Learning from mutations in a minibinder

The target is a SMODS-associated and fused to various effectors domain-containing protein from unclassified Caudoviricetes.

Target sequence: MTQTPPTVYVVQENPRINYTPAEKFGIVKFLTADEYSPSQHSIRNKRILEDVIRGLANFDPDRDYIVLSGNPIVMSFAFSLVLQRKGYLKALWYQSMDRDYVEVSFNPRTVLDLAD

Starting binder sequence: SSSSSFYKRILKSMLSLLKTMKALAEKKFPPSESKDLIEAIDKTIDAVEKLEEEVDNEDDDDEFFNKILFLLGEVHGKIMAFFELIVRRRRRH

A model of the two together, with the target as the first chain:
């Protein structure tokens, strides 16, 4: 009937970042409560990674995007997880020179491109 | 154990991503642009595979998990270097 609109996944909300430029790609969704710390107990850090798994349950590599920002460990984990779905993904990377996000397809089957 | 299963999932996910980045770097960029990244990716793959060999035999769960977190940080560096390579090529035509 109707398709689900694209979701733009951001692993960690940063209140100093304006995500409005990403909204042209879809509805922005944040995955974590943003309290990861390397010095915290391992149980809490494991729970954060488990929340990422649950938050990405409906990620669709053909429709959705992942933003290259946030805590390095959480971001790389999210990236690794979504790649395992179909072996490709669409990423958004903020370019300060352009004040905008560039789309980069991560797809072994096709030529890697910056999209519009 | 359930911890071992969770760790194996994380390690396998990292390997899949690293191998995909390596394959793309090899196919889409000349060696003059990609050789350093590919070598760095190979070192990280080796480290992940070595840790994968230890997953069922670890004595200290917290220490082992901290090694996984360290590798996730290494993978982040490779992700960013890979996207810098893509963006740089776009700008050069």
């Amino acid at each position: 009937m109707t398709q689900t609109p694209p979701t733009v996944y951001v692993v960690q909300e940063n209140p100093r970042i304006n995500y409005t430029p990403a909204e042209k790609f879809g509805i922005v969704k944040f995955l974590t409560a943003d309290e990861y710390s390397p010095s915290q107990h391992s149980i809490r850090n494991k729970r954060i990674l488990e929340d990422v798994i649950r938050g990405l349950a409906n990620f669709d590599p053909d429709r959705d995007y992942i933003v290259l920002s946030g805590n390095p460990i959480v971001m790389s984990f999210a990236f690794s997880l979504v790649l395992q779905r179909k072996g490709y993904l669409k990423a958004l990377w903020y370019q300060s020179m352009d004040r905008d996000y560039v789309e980069v397809s991560f797809n072994p089957r096709t030529v890697l491109d910056l999209a519009d | 154990s359930s911890s071992s299963s969770f760790y194996k999932r994380i390690l396998k996910s990292m390997l899949s991503l690293l191998k995909t980045m390596k394959a793309l770097a090899e196919k889409k960029f000349p060696p003059s642009e990609s050789k350093d990244l590919i070598e760095a990716i190979d070192k990280t793959i080796d480290a992940v595979e070595k840790l994968e060999e230890e997953v069922d035999n670890e004595d200290d769960d917290d220490e082992f998990f901290n090694k996984i977190l360290f590798l996730l940080g290494e993978v982040h560096g490779k992700i960013m270097a890979f996207f810098e390579l893509i963006v740089r090529r776009r700008r050069r035509h």

Every structure and every effect on binding described here is a computed prediction, not a measurement.

Round 1. The binder's T20, in helix 1, rests on target L83 and F106, while its G73, in helix 3, only grazes target I73. Is the T20Y+G73A variant a stronger binder than the starting design? Prediction: no, it is equivalent. Y20 trades target L83 for P108, and the binder's L24 loses target F106, so the larger ring seems to rearrange the packing without adding to it. A73 stays at the margin. The starting sequence remains the working design.

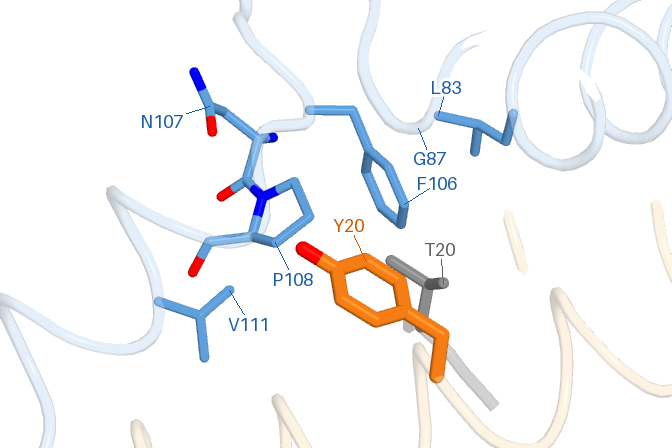
T20Y near target L83, F106 and P108, with the old side chain in gray, the new one in orange and target residues in blue. Only one of the repeated predictions is pictured each time, with dashes for its possible hydrogen bonds; only those that persist from model to model count as bonds in the text.

Round 2. The binder's I86, late in helix 3, lies against V104 on a target strand. Compared with the working design, does I86W improve binding? Prediction: yes, binding improves. The tryptophan keeps V104, extends to target S105 and hydrogen-bonds to its backbone. An indole offers both a broad face and an NH donor, which probably suits this strand. I86W enters the working design.

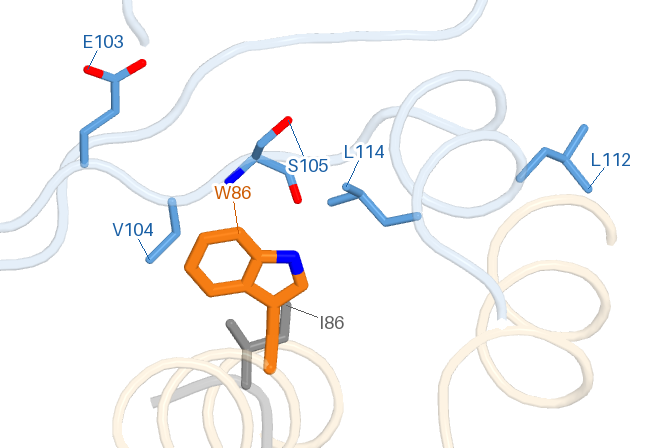
I86W beside target E103, V104 and S105.

Round 3. With no side chain, the binder's G73 hardly reaches target I73. Would the binder bind better or worse after G73I? Prediction: neither, it should be similar. The new isoleucine does settle against the target's, but this extra nonpolar contact apparently counts for little. The glycine stays.

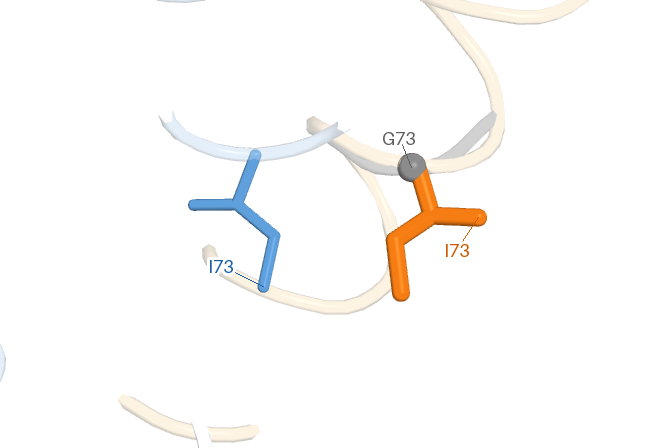
G73I in the binder, next to the target's I73.

Round 4. Near the end of helix 3, the binder's R91 forms a salt bridge with target D98. After R91F, does binding go down? Prediction: yes, it goes down. The phenylalanine finds target V102 but cannot pair with an acidic side chain, and the nonpolar contact seems a poor exchange for the charge pair. The working design keeps R91.

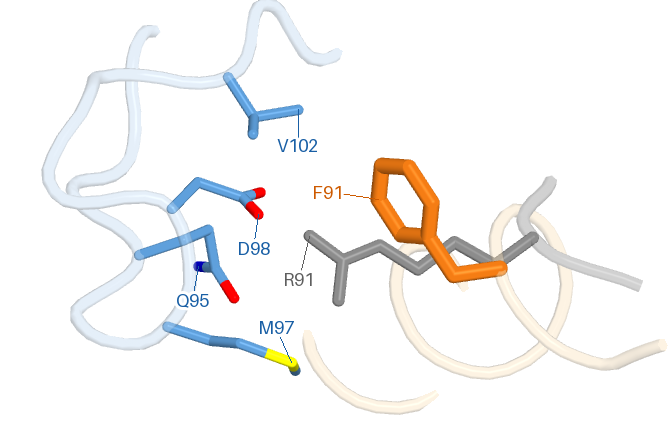
R91F among target Q95, M97, D98 and V102.

Round 5. The binder's F6, early in helix 1, leans on target K46 and E50, and its E84, in helix 3, lies against target W93. Does F6H+E84D improve or worsen binding? Prediction: it worsens it greatly. D84 still reaches W93, but H6 has no lasting contact, and the neighboring binder Y7 loses its hydrogen bond and packing with target K46. The smaller, more polar ring may loosen this end of the helix, though the shorter acid could also contribute. Both mutations are dropped.

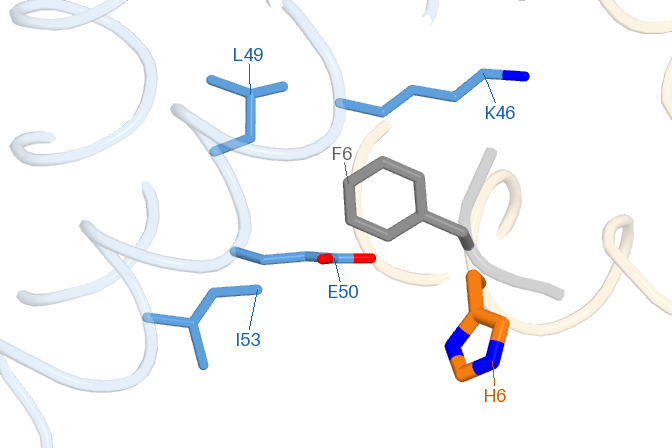
F6H near target K46, L49, E50 and I53.

Round 6. In the middle of helix 3, the binder's I79 sits against target S76 and F79. Would I79V strengthen the binder's grip? Prediction: no, it weakens the grip sharply. Valine merely brushes target M75 and F79. It is just one carbon smaller than isoleucine, so the likely lesson is that this central position needs the full reach of its side chain. I79 stays.

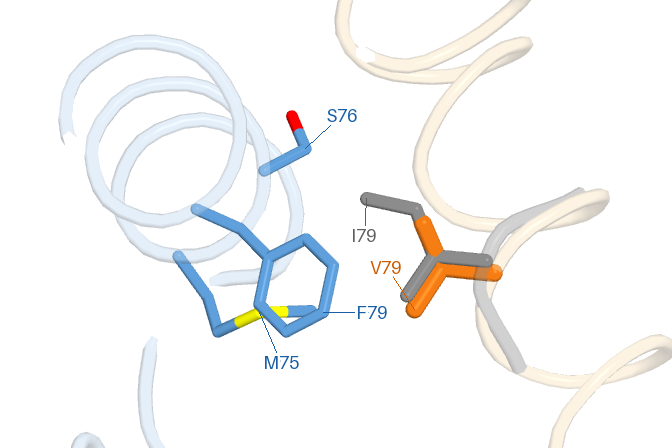
I79V in the binder, facing target M75, S76 and F79.

Round 7. The binder's I10, in helix 1, meets target F77, and its F82, in helix 3, meets target F106. Is the I10V+F82M variant a stronger binder than the working design? Prediction: no, it is much weaker. V10 still touches F77, but M82 makes no steady contact, and the binder's F6 and T20 also lose packing. Removing the ring beside target F106 is a plausible cause, although the shorter valine may share the blame. Neither mutation is kept.

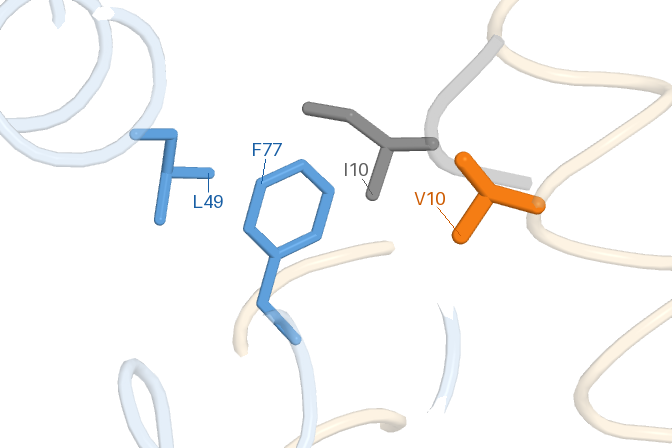
I10V beside target L49 and F77.

Round 8. The binder's F82 rests on target F106, while its W86 covers target V104 and S105 and bonds to the S105 backbone. Does the F82Y+W86V version bind better than the working design? Prediction: yes, binding improves. Y82 preserves the aromatic contact with F106. V86 touches only V104, but the binder's R90 gains a hydrogen bond to the backbone of target E103. Tryptophan is evidently not essential, and perhaps another bond to the same strand can compensate; the two mutations cannot be credited separately. Both join the working design.

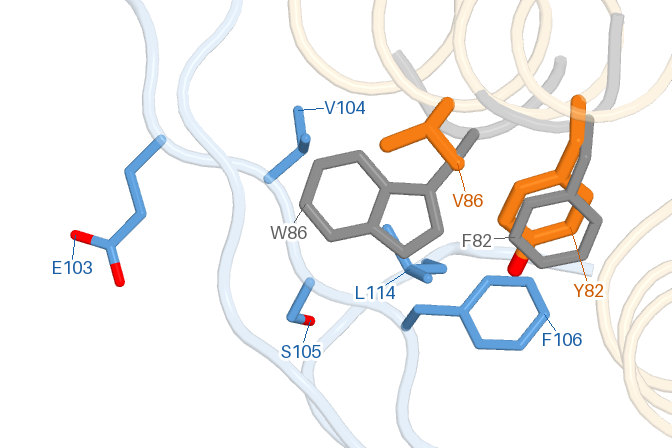
F82Y+W86V along target E103, V104, S105 and F106.

Round 9. In helix 1, the binder's S16 grazes target Q84 and its A23 has no regular partner; in helix 3, its L69 lies on target N45 and I73. Would binding be better or worse after S16T+A23F+L69Q? Prediction: better. T16 now rests on Q84, and F23 reaches target P108 and V111. Q69 keeps I73 and hydrogen-bonds to target Y36, N45 and the backbone of P38. An amide can satisfy polar groups that leucine cannot, but any of these mutations could be behind the gain. All three are carried forward.

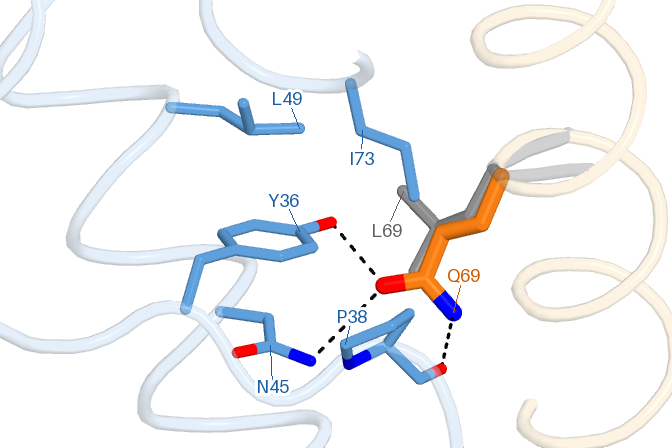
L69Q among target Y36, P38, N45 and I73.

Round 10. In helix 3, the binder's N66 skims target P38, while its L72 contacts target I73 and F77 and makes a backbone hydrogen bond with target S76. After N66R+L72I, does binding fall? Prediction: no, it stays level. R66 is as peripheral as the asparagine was, and I72 retains leucine's partners, which probably explains the tolerance. The working design is unchanged.

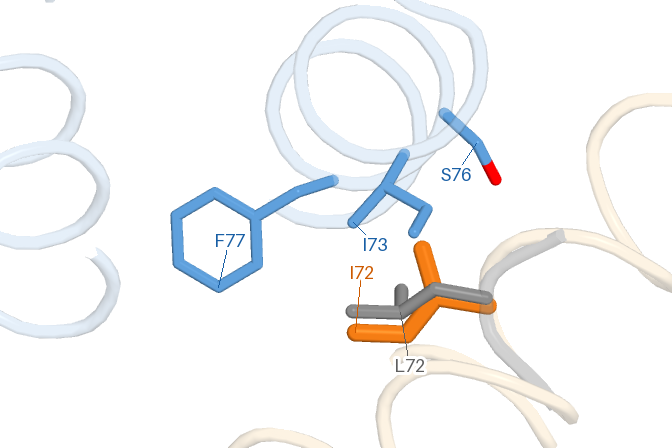
L72I facing target I73, S76 and F77.

Round 11. The binder's H76, in helix 3, lies over target P72 and M75. Does H76R improve or worsen binding? Prediction: neither; it looks neutral. Arginine covers the same residues, presumably with the nonpolar part of its chain, and its charge finds no partner. The histidine is retained.

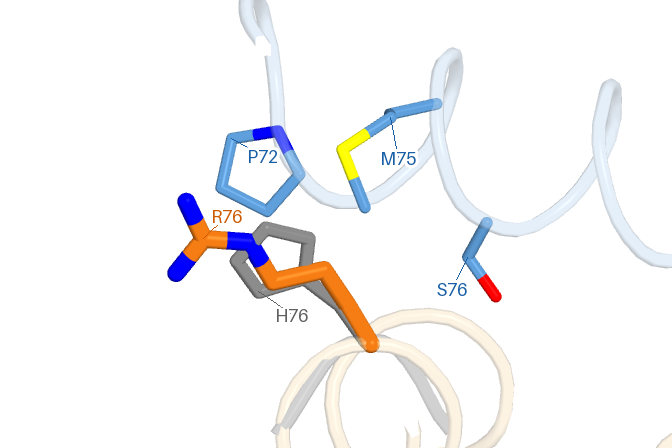
H76R in the binder, near target P72, M75 and S76.

Round 12. Early in helix 3, the binder's F65 is nestled against target N45, K46 and L49, while its L72 sits on target I73 and F77. Would F65H+L72I tighten the binder's hold? Prediction: no, it loosens it considerably. H65 gains a hydrogen bond to target Y36 but leaves L49, I72 leaves F77, and the binder's Y7 lets go of target K46. Since L72I was tolerated alongside N66R, suspicion falls mainly on the histidine, whose polar ring may fill this site less well. The pair is discarded.

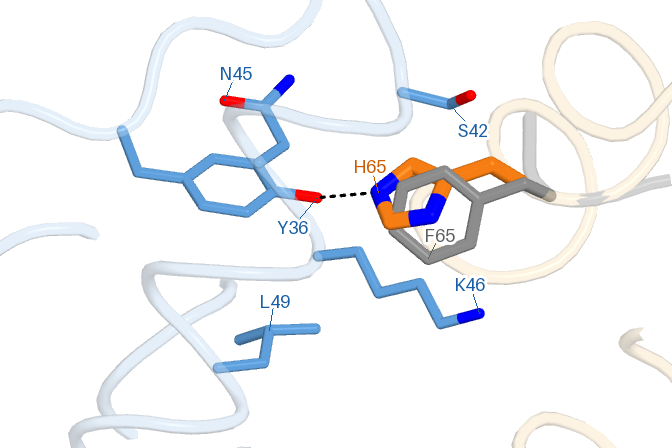
F65H among target Y36, S42, N45, K46 and L49.

Round 13. The binder's F23 covers target P108 and V111. Is the F23I variant a stronger binder than the working design? Prediction: no, it is equivalent. Isoleucine only just reaches V111, so the ring's contacts appear dispensable. This suggests that the gain in round 9 owed more to T16 or Q69. F23 remains.

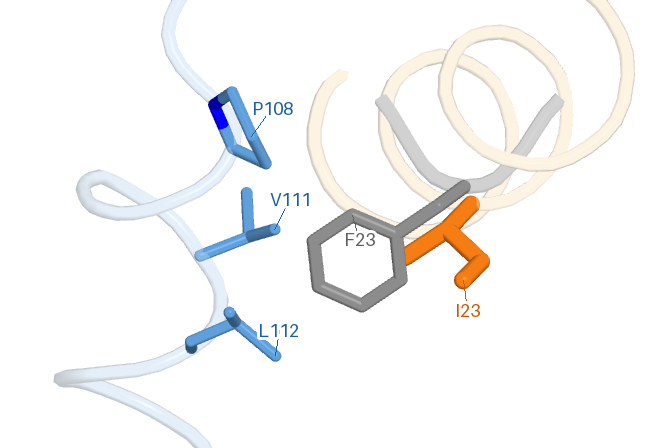
F23I beside target P108, V111 and L112.

Round 14. Along helix 1, the binder's K12 and M14 make only glancing contact with target Q84 and S80, respectively, and its K28 rests on target V111. Does K12S+M14H+K28L improve on the working design's binding? Prediction: no, binding is on a par. H14 hydrogen-bonds to target S76 and S80, L28 keeps V111, and S12 stays marginal. Meanwhile the binder's F6 and R9 lose contacts, so gains and losses may cancel. None of these mutations is adopted.

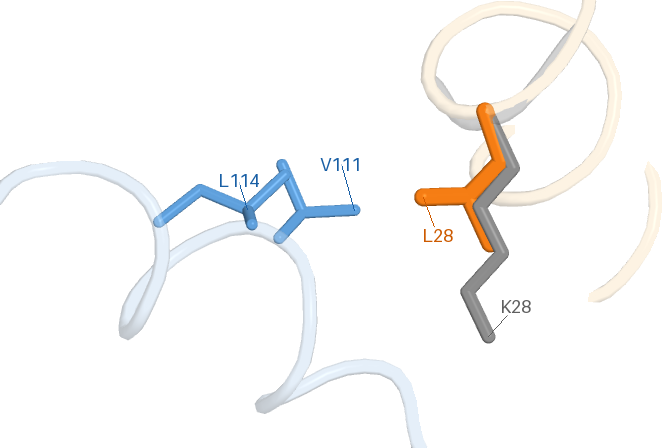
K28L near target V111 and L114.

Round 15. The binder's R90, near the end of helix 3, hydrogen-bonds to the backbone of target E103. Would the binder do better or worse with R90Q? Prediction: neither, binding should be similar. The shorter glutamine only skirts target E103 and V104. Losing the bond costs little, which makes it a doubtful explanation for the gain in round 8. R90 stays in the working design.

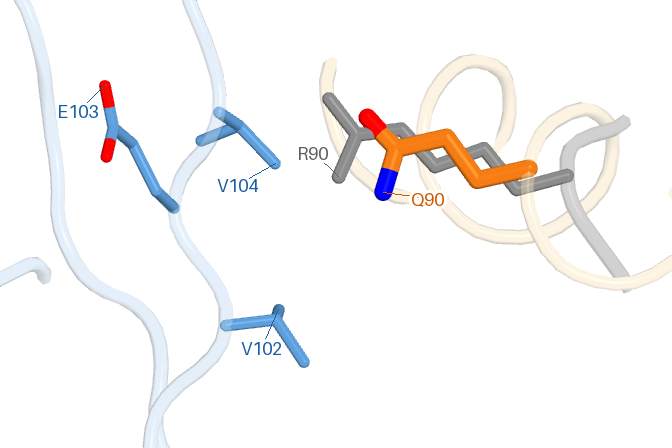
R90Q alongside target V102, E103 and V104.

Round 16. The binder's H76 touches target P72 and M75. After H76N, does binding decline? Prediction: no, it stays level. Asparagine keeps P72 but no longer reaches M75. With histidine, arginine and asparagine all faring alike, this position seems undemanding about size and charge. The working design is left as it is.

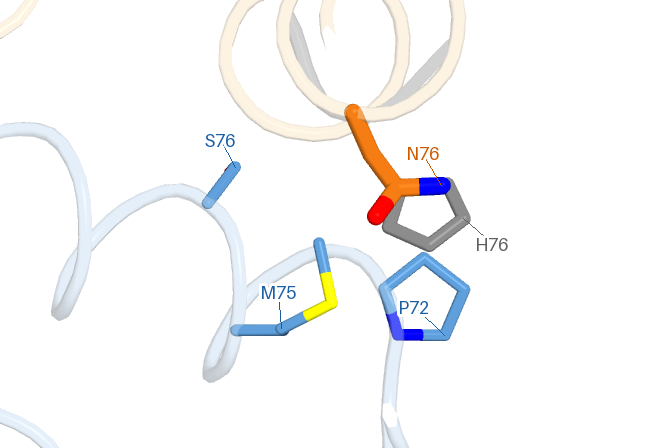
H76N in the binder, near target P72, M75 and S76.

Round 17. The binder's F6 lies against target K46, L49 and E50, and its V75, in helix 3, against target S76. Does F6Y+V75R improve or worsen binding? Prediction: it worsens it severely. The modelled complex has no reliable arrangement, so contacts cannot explain the result. A long, charged arginine might not fit where valine sat, or the added hydroxyl might disturb position 6. Neither mutation is kept.

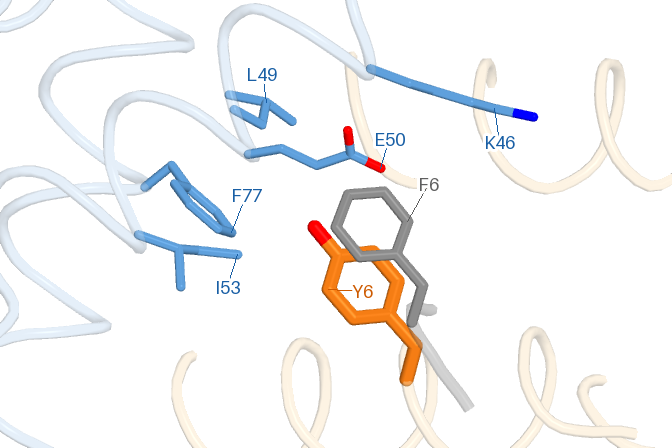
F6Y near target K46, L49, E50, I53 and F77.

The best design overall is the one from round 9, which differs from the start by S16T+A23F+L69Q+F82Y+I86V. It is predicted to bind far better than the starting design, with a confidently modelled interface.

Final binder sequence: SSSSSFYKRILKSMLTLLKTMKFLAEKKFPPSESKDLIEAIDKTIDAVEKLEEEVDNEDDDDEFFNKIQFLLGEVHGKIMAYFELVVRRRRRH

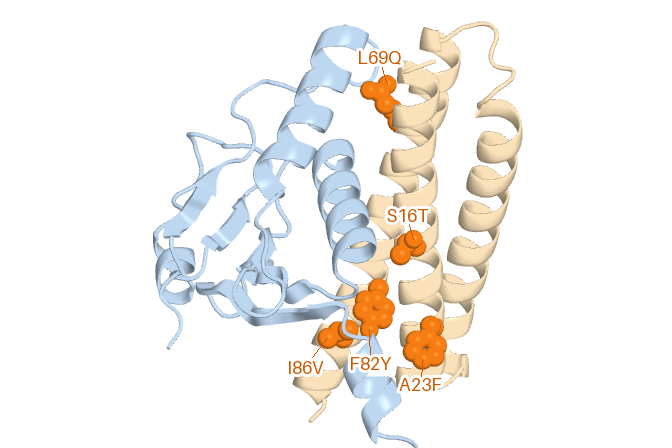
The final complex, with the target in pale blue, the binder in pale orange and the side chains that differ from the start as orange spheres.

For this target, the predictions favor close nonpolar packing by helices 1 and 3. The clearest preference is for isoleucine over valine at binder position 79, against target M75, S76 and F79. Evidence from paired mutations also favors phenylalanine at binder positions 6 and 65, around target K46 and L49, and an aromatic ring at 82, against target F106. I10 and V75 are worth preserving too, as each was changed only in a pair that fared poorly. The binder's L17, M80 and F83 contribute further packing but were never varied.

Polar side chains are favored where they have suitable partners: the binder's R91 with target D98 and, less certainly, its Q69 with target Y36, P38 and N45. Binder position 86 works as tryptophan, or as valine alongside Y82, while positions 23, 73, 76 and 90 tolerate the substitutions tried. The predictions argue against shortening I79, removing the charge of R91, or giving up nonpolar ring packing for a new hydrogen bond.